The target is a bacterial transcriptional regulator of the MerR family, possibly a single domain of it.

Target sequence: MSKVITAKEIASRFNLSYQVINRYTNAGLLQVVSKKGNIRMYDQLITEKRLKQILELINEGYPFVLIRKKIIGI

The binder is an antibody Fv, with this starting sequence: VH: QVQLVQSGGEVKKPGASVKVSCKASGYTLDSSAISWVRQAPGQGLEWMGWIIPFLDDTKYAQKVQGRVSMTIDTHTSTANMELRSLRSDDTAVYYCAKDRLTLSGGKLVGDIYVWGQGTTVTVSS VL: DVVMTQSPLSLPVTLGQPASISCRSSQSLLQSDGNNLLSWFQQRPGQSPRRLIYKASNRDSGVPDRFSGSGSGTDFTLKISRVEAEDVGVYYCMQNFQFPYTFGGGTKVEIK

Modelled complex:
Amino acid sequence: MSKVITAKEIASRFNLSYQVINRYTNAGLLQVVSKKGNIRMYDQLITEKRLKQILELINEGYPFVLIRKKIIGI
Amino acid sequence: QVQLVQSGGEVKKPGASVKVSCKASGYTLDSSAISWVRQAPGQGLEWMGWIIPFLDDTKYAQKVQGRVSMTIDTHTSTANMELRSLRSDDTAVYYCAKDRLTLSGGKLVGDIYVWGQGTTVTVSS
Amino acid sequence: DVVMTQSPLSLPVTLGQPASISCRSSQSLLQSDGNNLLSWFQQRPGQSPRRLIYKASNRDSGVPDRFSGSGSGTDFTLKISRVEAEDVGVYYCMQNFQFPYTFGGGTKVEIK
Repeated sequence: MSKVITAKEIASRFNLSYQVINRYTNAGLLQVVSKKGNIRMYDQLITEKRLKQILELINEGYPFVLIRKKIIGI
Repeated sequence: QVQLVQSGGEVKKPGASVKVSCKASGYTLDSSAISWVRQAPGQGLEWMGWIIPFLDDTKYAQKVQGRVSMTIDTHTSTANMELRSLRSDDTAVYYCAKDRLTLSGGKLVGDIYVWGQGTTVTVSS
Repeated sequence: DVVMTQSPLSLPVTLGQPASISCRSSQSLLQSDGNNLLSWFQQRPGQSPRRLIYKASNRDSGVPDRFSGSGSGTDFTLKISRVEAEDVGVYYCMQNFQFPYTFGGGTKVEIK
């Protein structure tokens, strides 16, 4: 497991809104690996790999529903 | 094949607003990154901002911040750019362009690769 | 903002001869992953821009192999190995290292 970071650190690092990180977590696209109190913690490398997968599907023109289905299998 | 078709040219007076539309064919825009770039007569290119609705991410260049709004209508697959409080130095050809998104060094990067045909906006008194 | 400086502003070239266009940035465009975040665009007279090169040296699909990009950090070059009549137009570099993305002032290539 690489560096563990907060949702705000993900948002800052990847130039995404905090609300997007929360939405993706709630949708199962990003995985929380631990908590410190109420703060969700993420693995930086796992999250980066997942975001790369999402970006490739965006580049191919897939809508959100299909992106989620392809990544999670639901 | 992505093809971006823009709305027709417009003539406006100072203080007015303009809305330039950009529609994709053969491709949905609702997940896409769209940049807007303008080119004043005889001048170079100026990036105005981008919108990525899937990422809920909209960024504007500081020079137009506060006067510009970028939206995408997912049902019509149409991107819109509105520029308010027009000035004569807003006279330009306005391009919509599709970005390819990547992570480089863990940062989100857009790289413009498909351009619309341009929309001429003339601001004159 | 990252300032992008192109030279020359005008480049008259003889058909069949090489052309070289310089682009310099006010700061390094080299990302921690080794990529240089610099693209080259061609704008033929009366047309929209067309991407030629991305990440400093990668030729876009359908771009002739007479176009090549090189450089790293702050200094970048676009070369045309043998200029053809269809290569007339204005060439722009663009950095996508940080917002706002910025373009060079352009280099006009024309046949002399």

The site is mostly helical, combining nonpolar and aromatic target residues such as F14, L16, Y24, L55, I58 and F64 with polar ones such as R13, R23, E48 and N59. Numbering runs sequentially along each chain. All structures and binding effects here are computed, and none has been measured.

## Candidate 1

The heavy-chain changes are F54G, D56R and L101D. F54 rests against target Y24, I54, I58, F64 and I67, while D56 grazes S17, V20 and R23. Heavy-chain L101 contacts target L55, and its backbone hydrogen-bonds to N59.

In predicted binding, this is a large step backward from the starting design. No reliable pose emerges, but stripping away an aromatic ring and placing a charge beside a target leucine are both plausible costs.

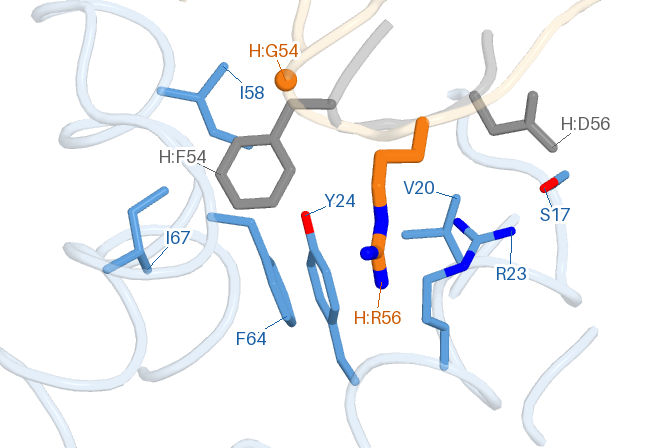
Heavy-chain F54G and D56R, with old side chains gray, new ones orange, and target residues including R23, Y24 and F64 blue. In every panel, a dashed line is a polar contact in that particular model; the text goes by what most predictions agree on, which may be fewer bonds.

## Candidate 2

Heavy-chain Y27V and R100E replace a tyrosine touching target G61 and an arginine that contacts N59 and forms a salt bridge with E56.

Of the two designs, the starting one is the better predicted binder. The variant cannot be placed confidently, though the new glutamate may be repelled by target E56.

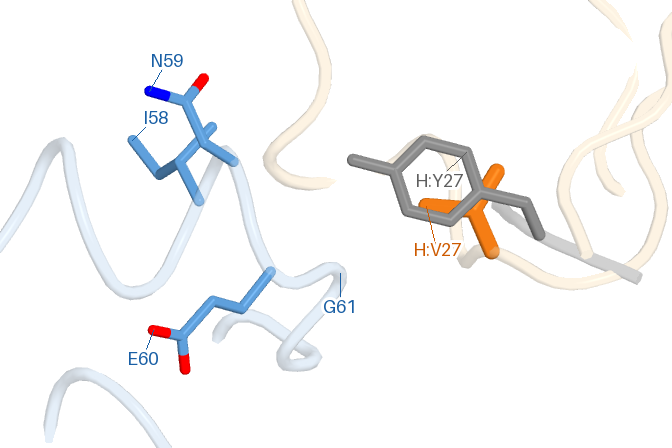
Heavy-chain Y27V with target I58, N59, E60 and G61.

## Candidate 3

Heavy-chain L103V shortens a side chain lying against target F14, K52 and L55. Light-chain F99L replaces a ring that only brushes target N15.

The pair impairs predicted binding. Valine keeps target F14 and K52 and adds E48 but loses L55, while light-chain L99 makes no lasting contact. The lost nonpolar contact may outweigh a new salt bridge between heavy-chain R100 and target E60.

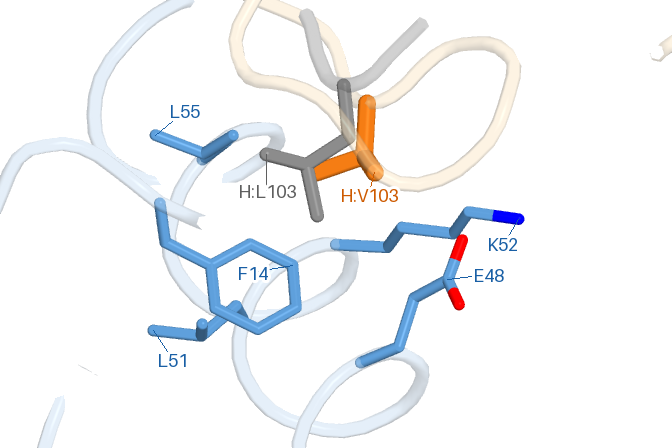
Heavy-chain L103V with target F14, E48, K52 and L55.

## Candidate 4

Heavy-chain D30S comes with F54H. D30 skims target P63, while F54 sits among Y24, I54, I58, F64 and I67, its backbone hydrogen-bonded to Y24.

Modelled engagement of the target strengthens, and both changes are carried forward. Serine has no stable contact. Histidine lies against target I58, P63, F64 and I67, bonds through its backbone to R23 and Y24, and through its side chain to the Y62 backbone. A ring that can also hydrogen-bond may suit this spot, although neither change is tested alone.

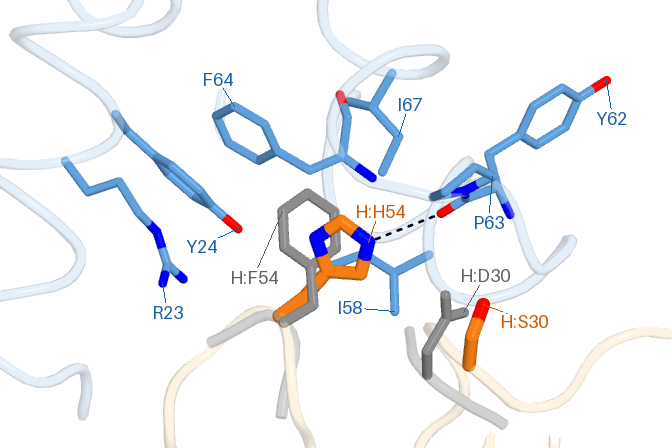
Heavy-chain F54H and D30S with target R23, Y24, Y62 and P63.

## Candidate 5

Heavy-chain R100M and L101F alter neighbours that both meet target N59, the leucine through a backbone hydrogen bond. Its side chain touches target L55.

Affinity is expected to fall far below that of the best design so far. Without a dependable pose the cause is uncertain, but phenylalanine may fit poorly in the leucine's space.

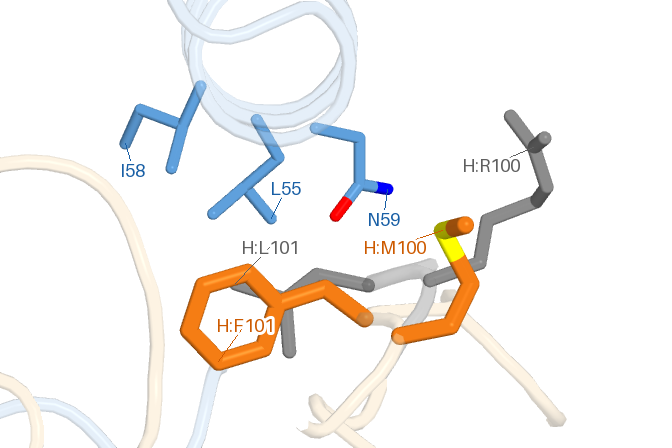
Heavy-chain L101F and R100M with target L55, I58 and N59.

## Candidate 6

The heavy-chain changes are T28P, L55I and L101I. T28 grazes target G61, heavy-chain L55 touches target L16, Y24 and I58, and heavy-chain L101 meets target L55 and N59.

Computed affinity drops sharply relative to the best design so far. Positions 28 and 101 keep their contacts, and heavy-chain S31 gains target G61. Heavy-chain I55 touches target L16 and V20 but loses Y24 and I58, which may explain part of the drop.

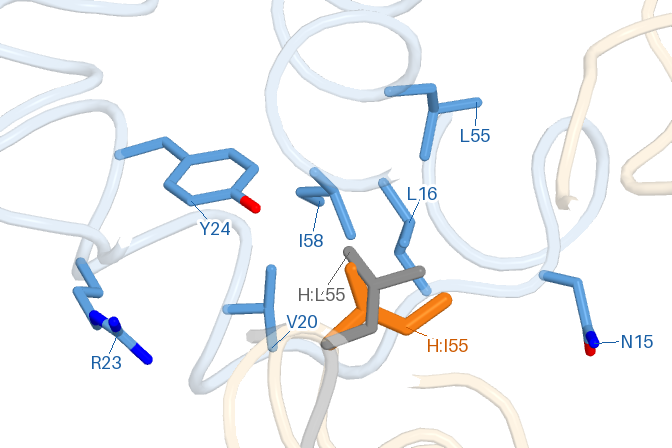
Heavy-chain L55I with target L16, V20, Y24 and I58.

## Candidate 7

Heavy-chain D99I and G106S replace residues with only glancing contacts, the aspartate with target N59 and the glycine with R13, F14 and E48.

For predicted binding, this improves on the best design so far, and both changes stay. Isoleucine remains marginal, but serine settles against target R13 and F14 and hydrogen-bonds to E48. These contacts plausibly help, as might removing the aspartate's charge, even though heavy-chain H54 loses its backbone bond to target Y24.

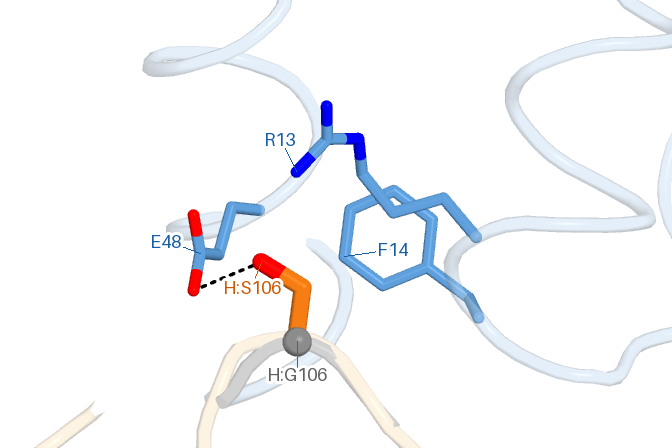
Heavy-chain G106S with target R13, F14 and E48.

## Candidate 8

Heavy-chain H54F is paired with R100F. The histidine hydrogen-bonds to target Y24 by its side chain and R23 by its backbone, and touches I58, F64 and I67. The arginine rests on target N59.

Of the two, the best design so far is predicted to bind better. Both phenylalanines preserve the packing, and heavy-chain S106 gains a hydrogen bond to target R13. Heavy-chain F54 can bond to target Y24 only through its backbone, which may matter, as may losing the arginine.

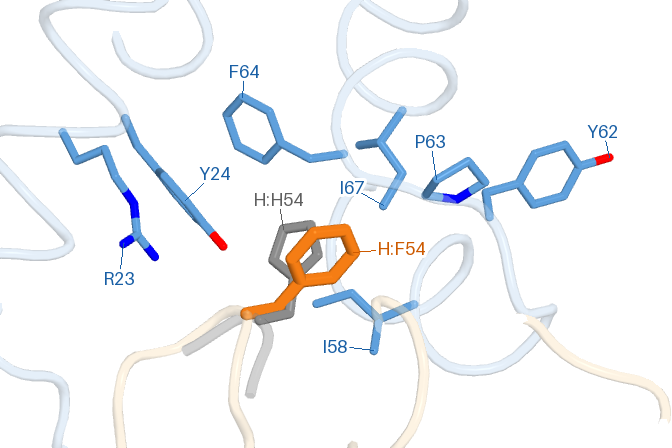
Heavy-chain H54F with target R23, Y24, I58 and F64.

## Candidate 9

The heavy-chain changes are S106L and L108F. The serine contacts target R13 and F14 and hydrogen-bonds to E48, while the leucine leans on target L55.

This pair greatly impairs modelled binding. Heavy-chain L106 touches target R13 and E48 without the hydrogen bond, and F108 spreads over target F14, L16 and L55. Either the lost bond or crowding by the ring could contribute.

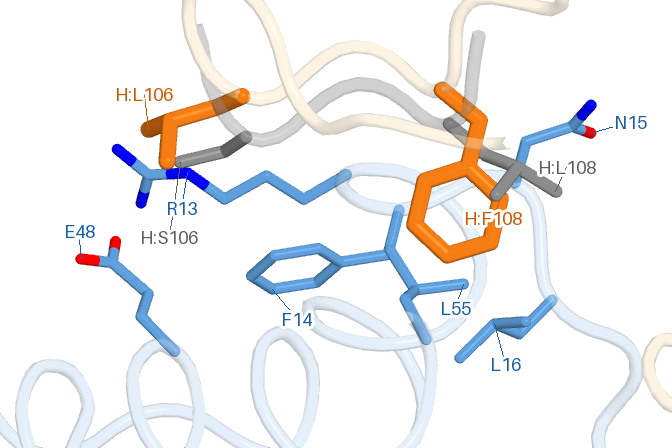
Heavy-chain S106L and L108F with target R13, F14, E48 and L55.

## Candidate 10

Heavy-chain Y27H and L108W replace a tyrosine that now has no steady contact and the leucine against target L55.

Predicted engagement weakens greatly. Histidine likewise makes no steady contact, tryptophan reaches target L16, L51, L55 and I58, and heavy-chain R100 loses target N59. Despite its wider contacts, a bulky ring at 108 may disturb the CDR-H3 loop.

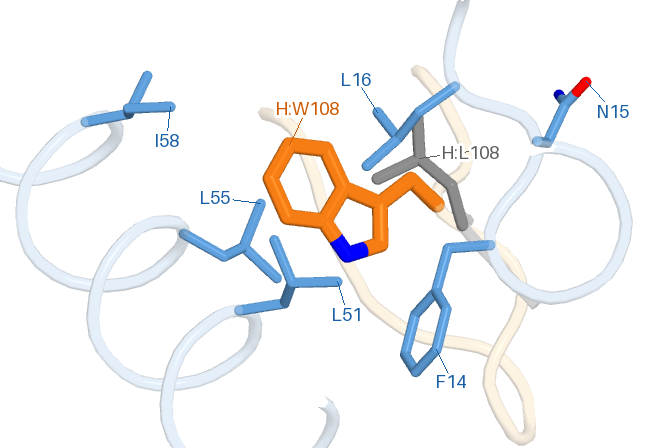
Heavy-chain L108W with target L16, L51, L55 and I58.

## Candidate 11

Heavy-chain L55F and S106L come with light-chain Q98E. The leucine now touches only target L16, the serine meets R13, F14 and E48, and the glutamine has no lasting contact.

Affinity is expected to increase, and all three changes are kept. Heavy-chain F55 spans target F14, L16, V20, Y24, L55 and I58. Heavy-chain L106 rests on target R13 and E48 and forms a backbone-to-backbone hydrogen bond with F14, while light-chain E98 finds no steady partner. Heavy-chain D57, L103 and L108 gain target L16, E48 and F14, respectively.

Filling the nonpolar patch with phenylalanine is the likeliest explanation, since S106L also appears in a much weaker candidate, but no change is isolated.

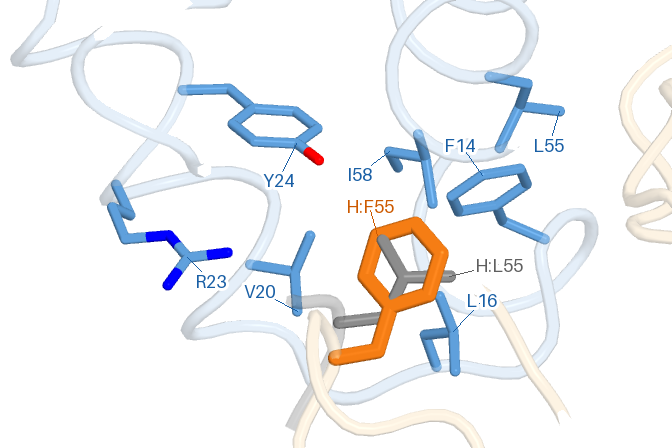
Heavy-chain L55F with target F14, L16, V20, Y24, L55 and I58.

## Candidate 12

Heavy-chain F55L and L101T replace the ring spanning that patch and the leucine meeting target L55 and N59.

Against the best design so far, computed affinity decreases steeply. The pose shifts, leaving heavy-chain L55 with only target I58. Threonine hydrogen-bonds to target N59 but loses L55, and heavy-chain H54 loses target Y24 and F64. A new salt bridge from heavy-chain D56 to target R23 apparently cannot make up for the lost packing.

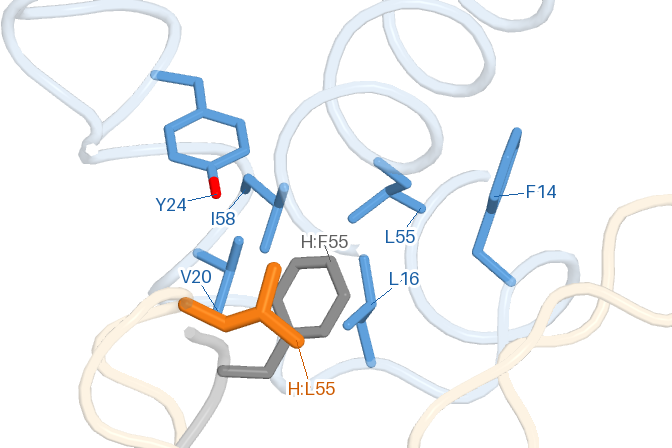
Heavy-chain F55L with target F14, L16, Y24 and I58.

## Candidate 13

Heavy-chain L29K and L101I replace one leucine touching target G61 and another contacting target L55 and N59.

In predicted binding, this is a large setback from the best design so far. Lysine loses target G61, while isoleucine keeps the old contacts. Heavy-chain F55, D57 and L103 lose target F14, L16 and E48, respectively, suggesting a wider loosening that either change could cause.

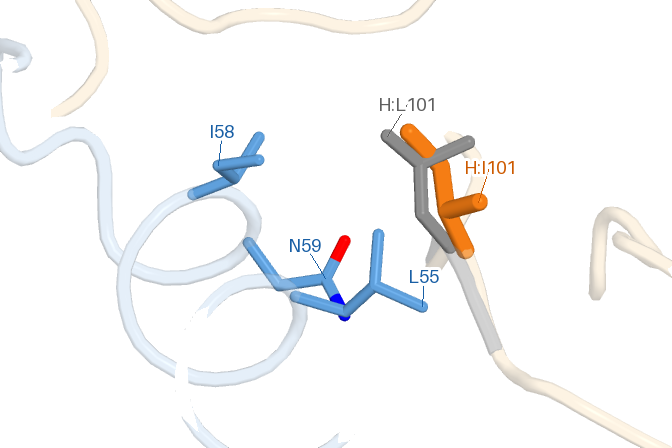
Heavy-chain L101I with target L55, I58 and N59.

## Candidate 14

The heavy-chain changes are S32R, F55V and L106V. S32 has no stable contact, F55 covers the nonpolar patch, and L106 meets target R13, F14 and E48.

The best design so far is by far the better predicted binder of the two. Arginine touches target G61 and bonds to the N59 and E60 backbones. However, heavy-chain V55 reaches only target V20, R23 and Y24, V106 lacks the backbone bond to target F14, and H54 trades target Y24 and I58 contacts for Y62 and P63. The valines probably cover too little surface.

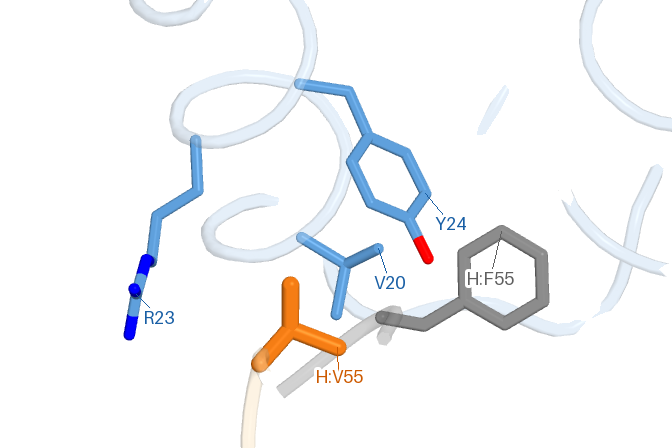
Heavy-chain F55V with target V20, R23 and Y24, the old binder overlaid on the new pose.

## Candidate 15

Heavy-chain H54F, F55L and L106G come together. The histidine meets target R23, Y24, I58 and F64, the phenylalanine covers the nonpolar patch, and the leucine contacts target R13, F14 and E48.

The combination severely impairs predicted binding. Heavy-chain F54 lacks the side-chain bond to target Y24, heavy-chain L55 holds only target L16 and L55, and glycine merely grazes its neighbours. Reduced packing is the likely cause, despite a new salt bridge from heavy-chain R100 to target E60.

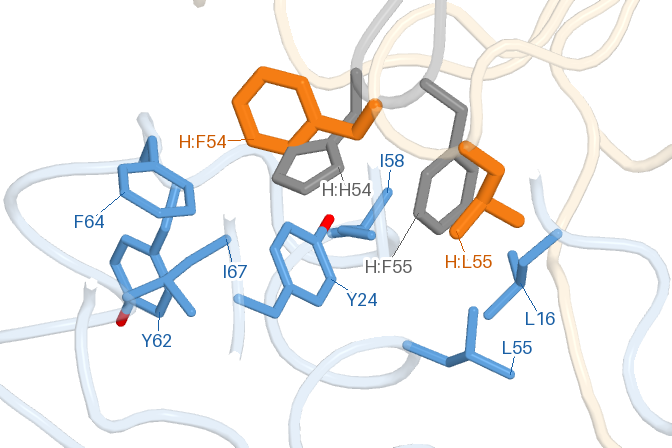
Heavy-chain H54F and F55L with target L16, Y24, L55, I58 and F64.

## What the predictions favor

Candidate 11 is the best overall, with a confidently modelled interface and far better predicted binding than the start. It carries heavy-chain D30S, F54H, L55F, D99I and G106L (by way of serine), plus light-chain Q98E.

Final sequence: VH: QVQLVQSGGEVKKPGASVKVSCKASGYTLSSSAISWVRQAPGQGLEWMGWIIPHFDDTKYAQKVQGRVSMTIDTHTSTANMELRSLRSDDTAVYYCAKIRLTLSGLKLVGDIYVWGQGTTVTVSS VL: DVVMTQSPLSLPVTLGQPASISCRSSQSLLQSDGNNLLSWFQQRPGQSPRRLIYKASNRDSGVPDRFSGSGSGTDFTLKISRVEAEDVGVYYCMQNFEFPYTFGGGTKVEIK

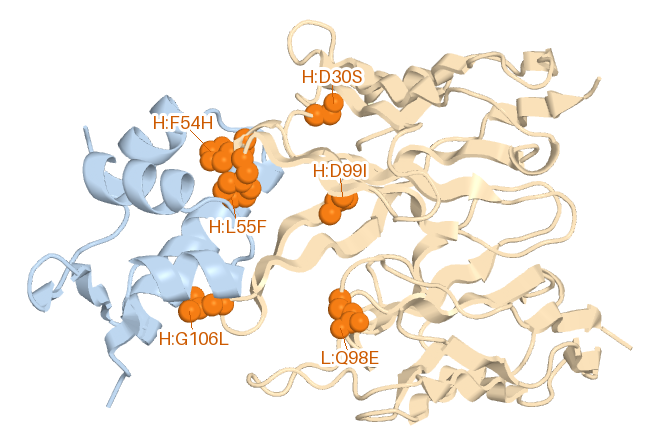
The final complex, with the target pale blue, the binder pale orange, and side chains that differ from the start as orange spheres.

Heavy-chain CDR-H2 and CDR-H3 carry the interface. Because changes always come in groups, the preferences at single positions are inferred. In CDR-H2, the predictions favor histidine at 54, which both packs and hydrogen-bonds, and phenylalanine at 55 to span the nonpolar patch around target L16, Y24 and I58. In CDR-H3, they favor leucines at 101, 103 and 108 around target L55, arginine at 100 beside target N59, and serine or leucine over glycine at 106, near target R13, F14 and E48.

On the heavy chain, they argue against smaller side chains at 55 and 103, aromatic rings at 108, and replacing L101, even with isoleucine. An added salt bridge does not rescue any candidate that gives up this nonpolar packing.